Biochemist: A loop methionine on the target, a DUF2262 domain-containing protein from Paenibacillus, lies against both CDR1 and CDR2 of our nanobody.

The target reads: MNNVEIQDEFWGMIVKDRDIDLYTCRKLLKGEEIEVAFMPDEDDLHEVIEYAKEIFSHLEENDMAFREYAADEVLNHCREYIVEGAVITKEELANRMWIESFSVGSGKSFDLSYNDDGICGNHIIMVFVDEQGEPCGVDIAG

The starting nanobody reads: QVQLQESGGGLVQPGGSLRLSCAASGTIFRSYYMGWYRQAPGKERELVASINMQDHTIYAESVEGRFTISRDNVKNTLYLQMNSLKPEDTAMYYCRDFSPRSWGQGTQVTVSS

The predicted pose of the binder on its target:
């Protein structure tokens, strides 16, 4: 019935779901509150949490490479989701994206969820990143 | 707020198949984990299947090999393909979004000859 709460020095309160292997918390990134999800599966939760700190630190400094990858993928392969009448360059789309959440799975895989200032309407742009840290796909969600 | 609506339930004979759908609507969100639960009369609600954002799936032992969970992120729709149905699969089936935590109202599945 009740979820388990875990206190972490960096992440604050982390909530574990009762039924599935899902841990969530909220954290301020550049003054904005984002959601972070940890899905360790068979990995040690501590390892996932520590890797998530590396991801967070990177996002604090610069996530432009991920935004540029996503913008390129959207403009080349997902153009049907761009609102009618919008004419936008890769640079313009990348510069209008901001992170809302990210999740870290097993094996150092992770994904980033970006708001795009309404360019794709009520959708959100997801970037999947492999265990080598390379963006490996984009999906439109929402 | 996410609103979940199940469909696709009904009456089916043993050995038959059904496909449940769960449409999610509301404000922009992403679902790191979704799943199907069921509740038979006089029993507690139990997890049947779950799927995360990376398409990792978990099934209850009683349905493994017969049920398949899947999703469409663009349409925010979750599916449960149920094959080789048995009378013990009779239950109200609920869709759940684990984050944010939301439940559907359920769709009845009845397996009877």
């Amino acid at each position: 019935m009740n979820n388990v709460e875990i206190q972490d020095e960096f992440w604050g309160m982390i909530v574990k779901d009762r039924d599935i292997d899902l841990y969530t918390c909220r954290k301020l990134l550049k003054g904005e509150e984002i959601e972070v999800a940890f899905m360790p599966d068979e990995d040690d939760l501590h390892e996932v949490i520590e890797y998530a700190k590396e991801i967070f630190s990177h996002l604090e400094e610069n996530d432009m490479a991920f935004r540029e990858y996503a913008a390129d993928e959207v403009l080349n392969h997902c153009r049907e989701y761009i609102v009618e009448g919008a004419v936008i360059t890769k640079e313009e789309l990348a510069n209008r994206m901001w992170i809302e959440s990210f999740s870290v799975g097993s094996g150092k895989s992770f994904d980033l969820s970006y708001n795009d200032d309404g360019i794709c309407g009520n959708h959100i742009i997801m970037v999947f990143v492999d265990e080598q840290g390379e963006p490996c796909g984009v999906d439109i969600a929402g | 707020q996410v609103q979940l609506q199940e469909s696709g339930g009904g009456l089916v004979q043993p050995g038959g198949s059904l496909r449940l759908s769960c449409a999610a609507s509301g404000t922009i969100f992403r679902s790191y984990y979704m799943g199907w639960y069921r509740q038979a009369p006089g029993k507690e609600r139990e997890l049947v299947a779950s799927i995360n954002m990376q398409d990792h799936t978990i099934y209850a032992e009683s349905v493994e090999g017969r049920f398949t969970i899947s999703r469409d992120n663009v349409k925010n729709t979750l599916y449960l393909q149920m094959n080789s149905l048995k009378p013990e699969d009779t239950a109200m089936y609920y869709c759940r979004d684990f984050s944010p935590r939301s439940w559907g109202q359920g769709t009845q599945v009845t397996v009877s000859s």

Structural biologist: That methionine is M39, numbering sequentially along each chain rather than by an antibody scheme. All structures and binding effects here are model predictions, not experimental findings.

Biochemist: What does F29->I/R30->P do in the binder's CDR1?

Structural biologist: It is predicted to boost binding and becomes the best design so far. F29 only grazes the target, whereas I29 rests against target E35 and S101. P30 gives up arginine's salt bridge to target E35 and hydrogen bond to S101, keeps touching S113 and reaches M126. Better packing may outweigh the lost polar bonds, though neither swap can take sole credit.

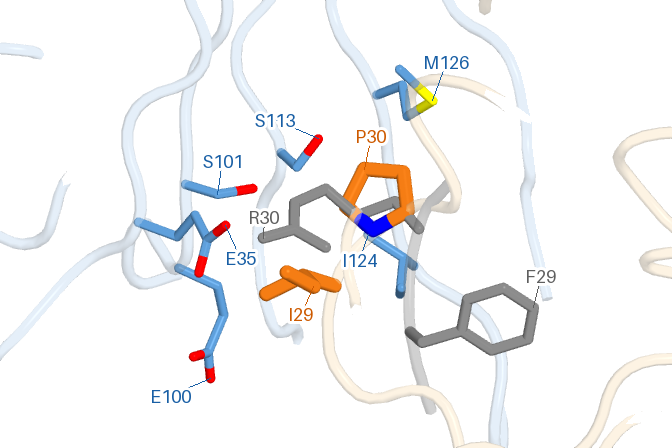
F29->I/R30->P near target E35, S101 and M126, with old side chains gray, new ones orange and target residues blue. In every panel, a dashed line is a polar contact in that particular model; the text goes by what most predictions agree on, which may be fewer bonds.

Biochemist: And P30->H/Y32->P, in the same loop?

Structural biologist: Predicted affinity falls, so both are dropped. H30 touches target I124 in place of M126. P32 still meets target A37 and M39, but loses tyrosine's contacts with the strand residues S101 and S103. Proline is probably too short to cover that surface.

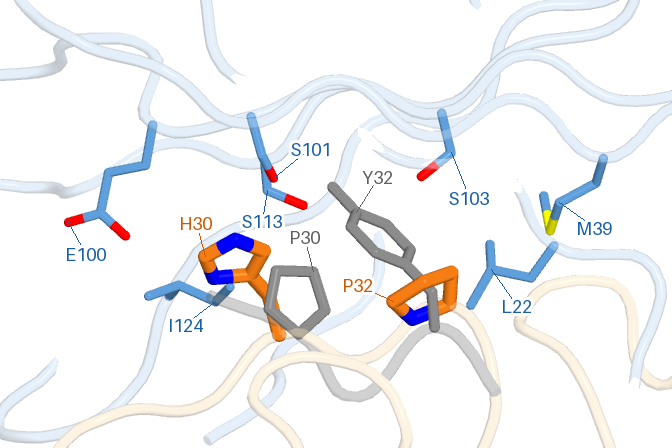
P30->H/Y32->P beside target M39, S101, S103 and I124.

Biochemist: What about Q54->R/P100->R, in CDR2 and CDR3?

Structural biologist: This variant is superior by the score, and both swaps stay. Q54 hardly reaches the target, while R54 hydrogen-bonds to the backbone of target F110 and lies against F128. Binder R100 forms a salt bridge with target E35, where proline had no lasting contact. Long, positive side chains plausibly suit this acidic surface.

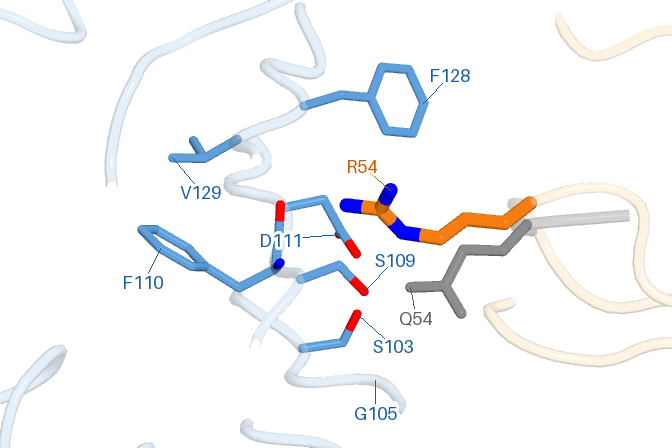
Q54->R near target F110, D111 and F128.

Biochemist: How does I29->Y/F98->M fare?

Structural biologist: The modelled interaction gets much weaker. Y29 keeps isoleucine's contact with target E100 and adds I124. In CDR3, M98 retains target I20 but loses D17, and binder R100's salt bridge disappears. A flexible methionine may cover that target loop less well than a flat ring.

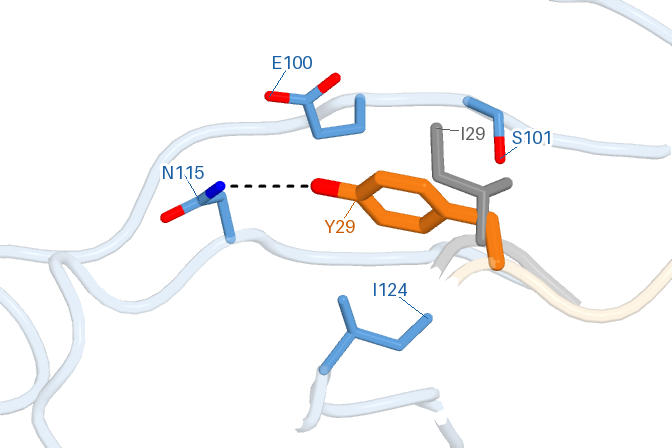
I29->Y beside target E100 and I124.

Biochemist: What happens with P30->S/F98->K?

Structural biologist: It is far inferior by the score. The model cannot place the binder reliably, so the new contacts are unknown. P30 sits against target I124, M126 and A141, and F98 against D17 and I20. Polar replacements presumably suit these largely greasy spots poorly.

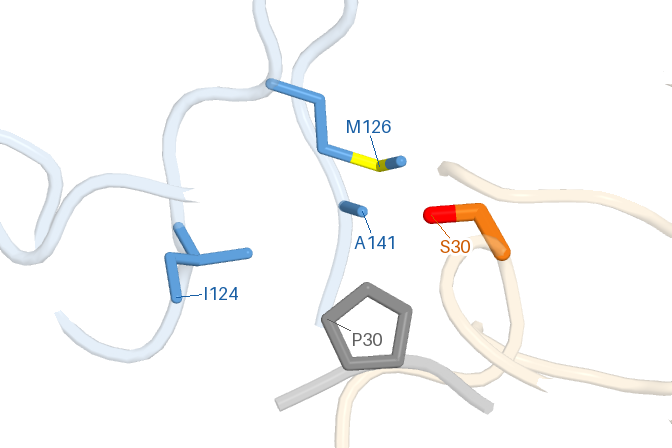
P30->S, overlaid on the earlier pose, near target I124, M126 and A141.

Biochemist: And M53->R/R101->F, in CDR2 and CDR3?

Structural biologist: Predicted affinity falls sharply. R53 keeps methionine's contacts with target D111 and M126, adding a salt bridge to D111 and a hydrogen bond to S113. But binder F101 loses arginine's packing against target V15 and hydrogen bond to T24, and binder Y32 loses its hold on target M39 and S101. The new salt bridge apparently cannot compensate.

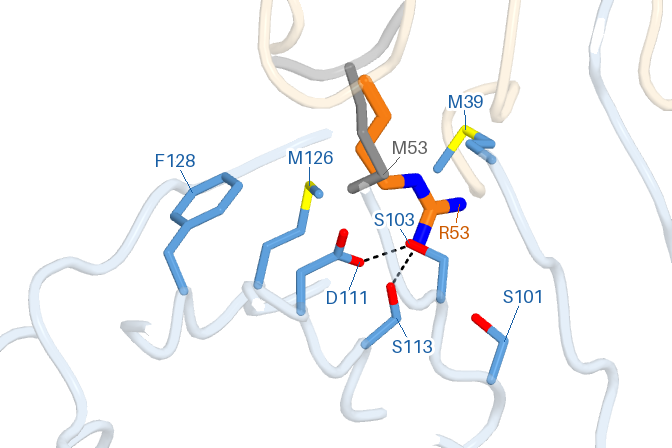
M53->R beside target D111, S113 and M126.

Biochemist: What comes of R54->F/S99->Q?

Structural biologist: The pair is predicted to diminish binding greatly. The nanobody docks differently, with F54 against target D41 and S106 rather than F110 and F128. Like the serine before it, Q99 only skims the target. Phenylalanine's side chain cannot make arginine's hydrogen bond, which may help explain the move.

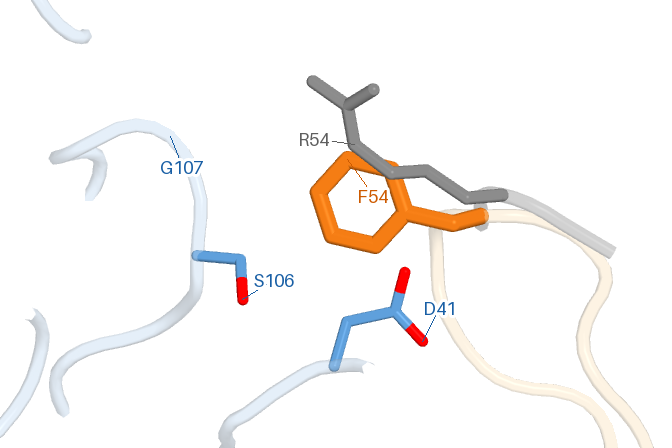
R54->F near target D41 and S106, with the old binder overlaid on the new pose.

Biochemist: How about R54->D/R101->A?

Structural biologist: The result is a much weaker modelled interaction. D54 replaces the hydrogen bond to target F110 with a negative charge near target D111, which likely repels it. Binder A101 loses target V15 and T24. Binder R96 gains salt bridges to target D17 and D19, but these do not rescue the variant.

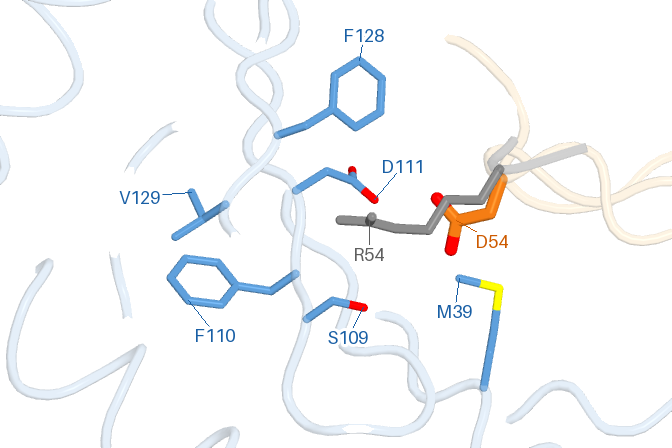
R54->D near target F110, D111 and F128.

Biochemist: Back in CDR1, what does I28->E/Y33->I do?

Structural biologist: It is inferior by the score. E28 still touches target N122, and I33 meets target I20, L22 and M39, just as tyrosine does. The contacts don't explain the decline.

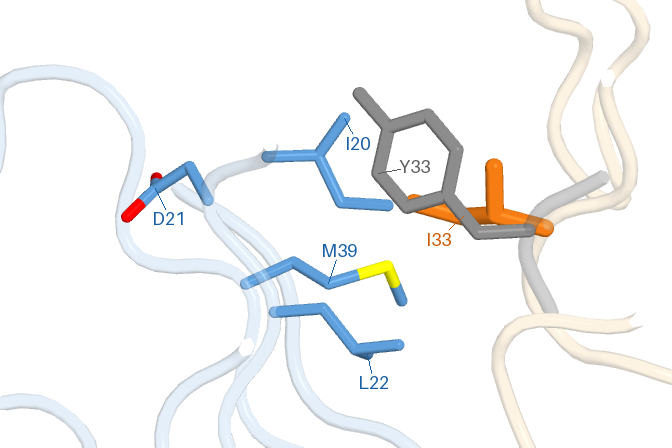
Y33->I beside target I20, L22 and M39.

Biochemist: And Y33->M/M53->R?

Structural biologist: Predicted affinity falls steeply. The binder shifts, M33 keeps only I20 from tyrosine's patch on the target, and R53 leaves target D111 and M126 to hydrogen-bond with S109. Losing nonpolar packing at both positions may be what unsettles it.

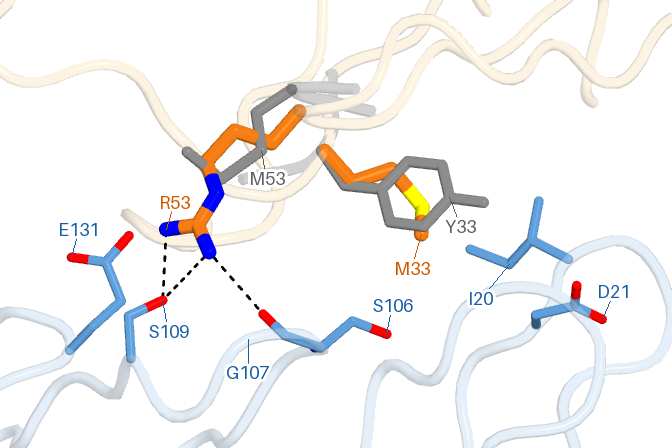
Y33->M/M53->R near target I20 and S109, with the old binder overlaid on the new pose.

Biochemist: What about Y33->K/M53->L?

Structural biologist: This is predicted to diminish binding substantially. K33 touches target I20 but loses L22 and M39, while L53 keeps target M126 and loses D111. A charge on that nonpolar patch makes K33 the likelier cause, though the swaps aren't separated.

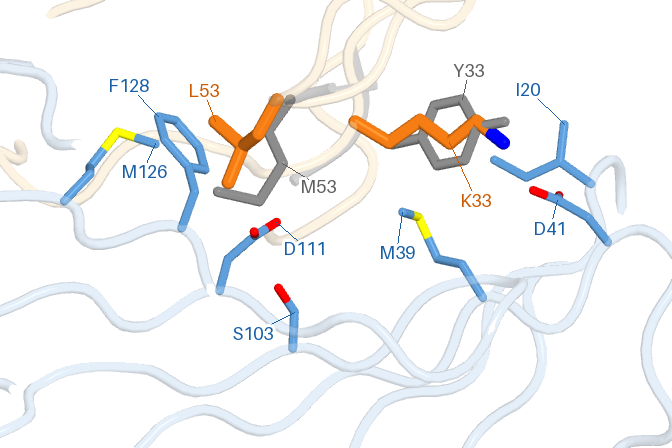
Y33->K/M53->L beside target I20, M39 and M126.

Biochemist: What follows from I29->E/R101->K?

Structural biologist: The modelled interaction gets weaker. E29 puts a negative charge near target E35 and E100, probably an unfavorable exchange for isoleucine's packing. Binder K101 stays positive yet loses target V15 and T24, merely brushing N3. Binder R100's salt bridge goes too.

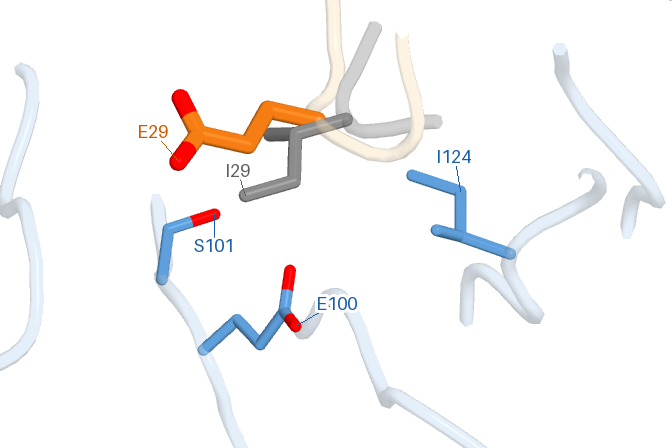
I29->E near target E100 and S101.

Biochemist: And Y33->F alone?

Structural biologist: Predicted affinity falls a long way, and no reliable placement emerges. Only a hydroxyl is removed, but tyrosine's contacts with target I20, L22 and M39 include no hydrogen bond, so they don't explain it. Isoleucine also lacks the hydroxyl, and its variant suffers less.

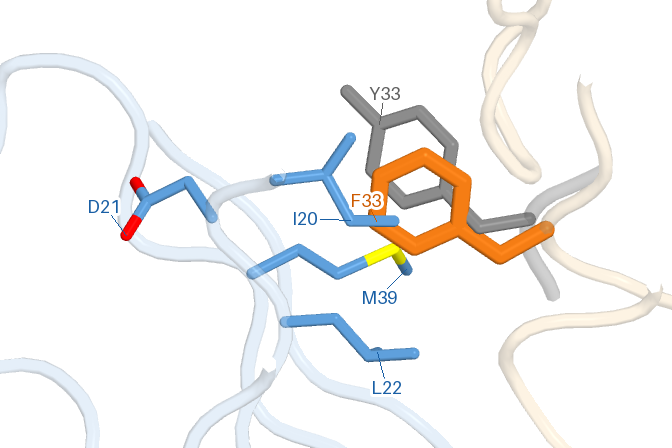
Y33->F, overlaid on the earlier pose, beside target I20, L22 and M39.

Biochemist: And Y32->F alone?

Structural biologist: Predicted affinity rises, making this the best design so far. Tyrosine touches target A37, M39 and S103 and hydrogen-bonds to S101. Phenylalanine gives up that bond and M39, but lies across target E35, V36, A37, S101, F102 and S103. Without the hydroxyl, the ring seems to settle more fully onto these strands.

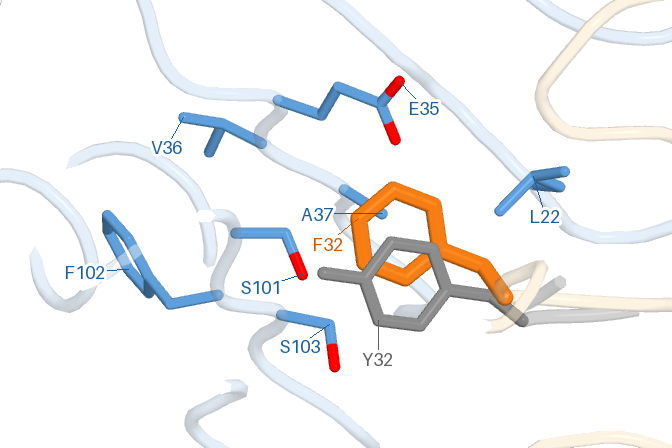
Y32->F against target E35, V36, A37, S101, F102 and S103.

Biochemist: What does M53->I/I58->K do in CDR2?

Structural biologist: The modelled interaction gets stronger, and both swaps are kept. I53 preserves methionine's contact with target M126. K58 forms a salt bridge with target D41, where isoleucine had no steady partner, and binder N52 regains target M39. The new charge pair is a plausible contributor, but isn't tested alone.

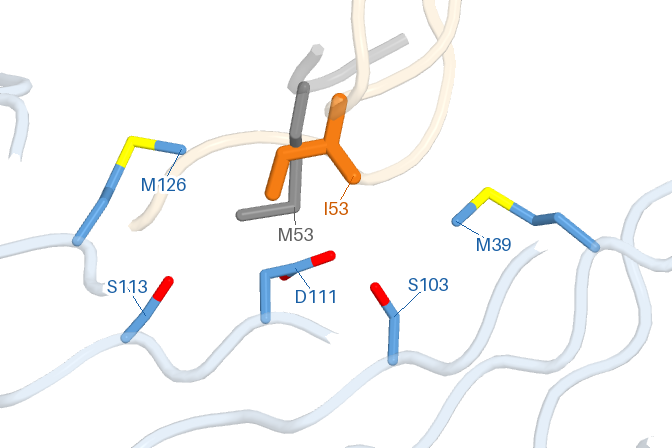
M53->I near target D111 and M126.

Biochemist: Which design comes out best overall?

Structural biologist: That last one, carrying F29->I/R30->P/Y32->F/M53->I/Q54->R/I58->K/P100->R. It is far superior to the start by the score, with a confidently predicted interface.

Its sequence is: QVQLQESGGGLVQPGGSLRLSCAASGTIIPSFYMGWYRQAPGKERELVASINIRDHTKYAESVEGRFTISRDNVKNTLYLQMNSLKPEDTAMYYCRDFSRRSWGQGTQVTVSS

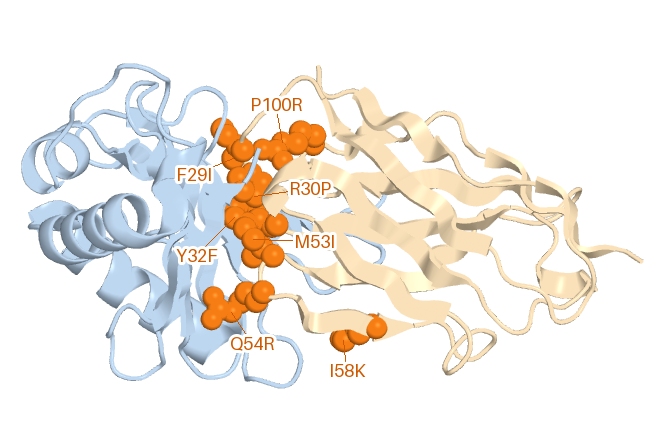
The final complex, with the target pale blue, the binder pale orange and side chains that differ from the start as orange spheres.

Biochemist: So what does this target want from a binder?

Structural biologist: The predictions favor nonpolar packing flanked by well-placed positive charges. In CDR1, they favor phenylalanine at 32 over the strands bearing target A37 and F102, and tyrosine at 33 against target I20, L22 and M39. Proline at 30 and isoleucine at 53 cover target M126, while isoleucines at 28 and 29 meet target I124 and E100, respectively. In CDR3, phenylalanine at 98 covers target D17 and I20.

In CDR2, they favor arginine at 54, engaging target D111 and the F110 backbone, and lysine at 58, pairing with target D41. The binder's framework contributes too, with Y37 at target D19 and N73, V74 and N76 along the target's C-terminus. Binder R100 and R101 remain, although neither has a steady contact in the final model.

The predictions disfavor acidic residues at binder 29 or 54, which face target acids, and every tested variant that replaces Y33, F98 or R101. Most of that evidence comes from paired swaps. Positive charge alone is not enough either, since both variants with arginine at 53 have much lower predicted affinity.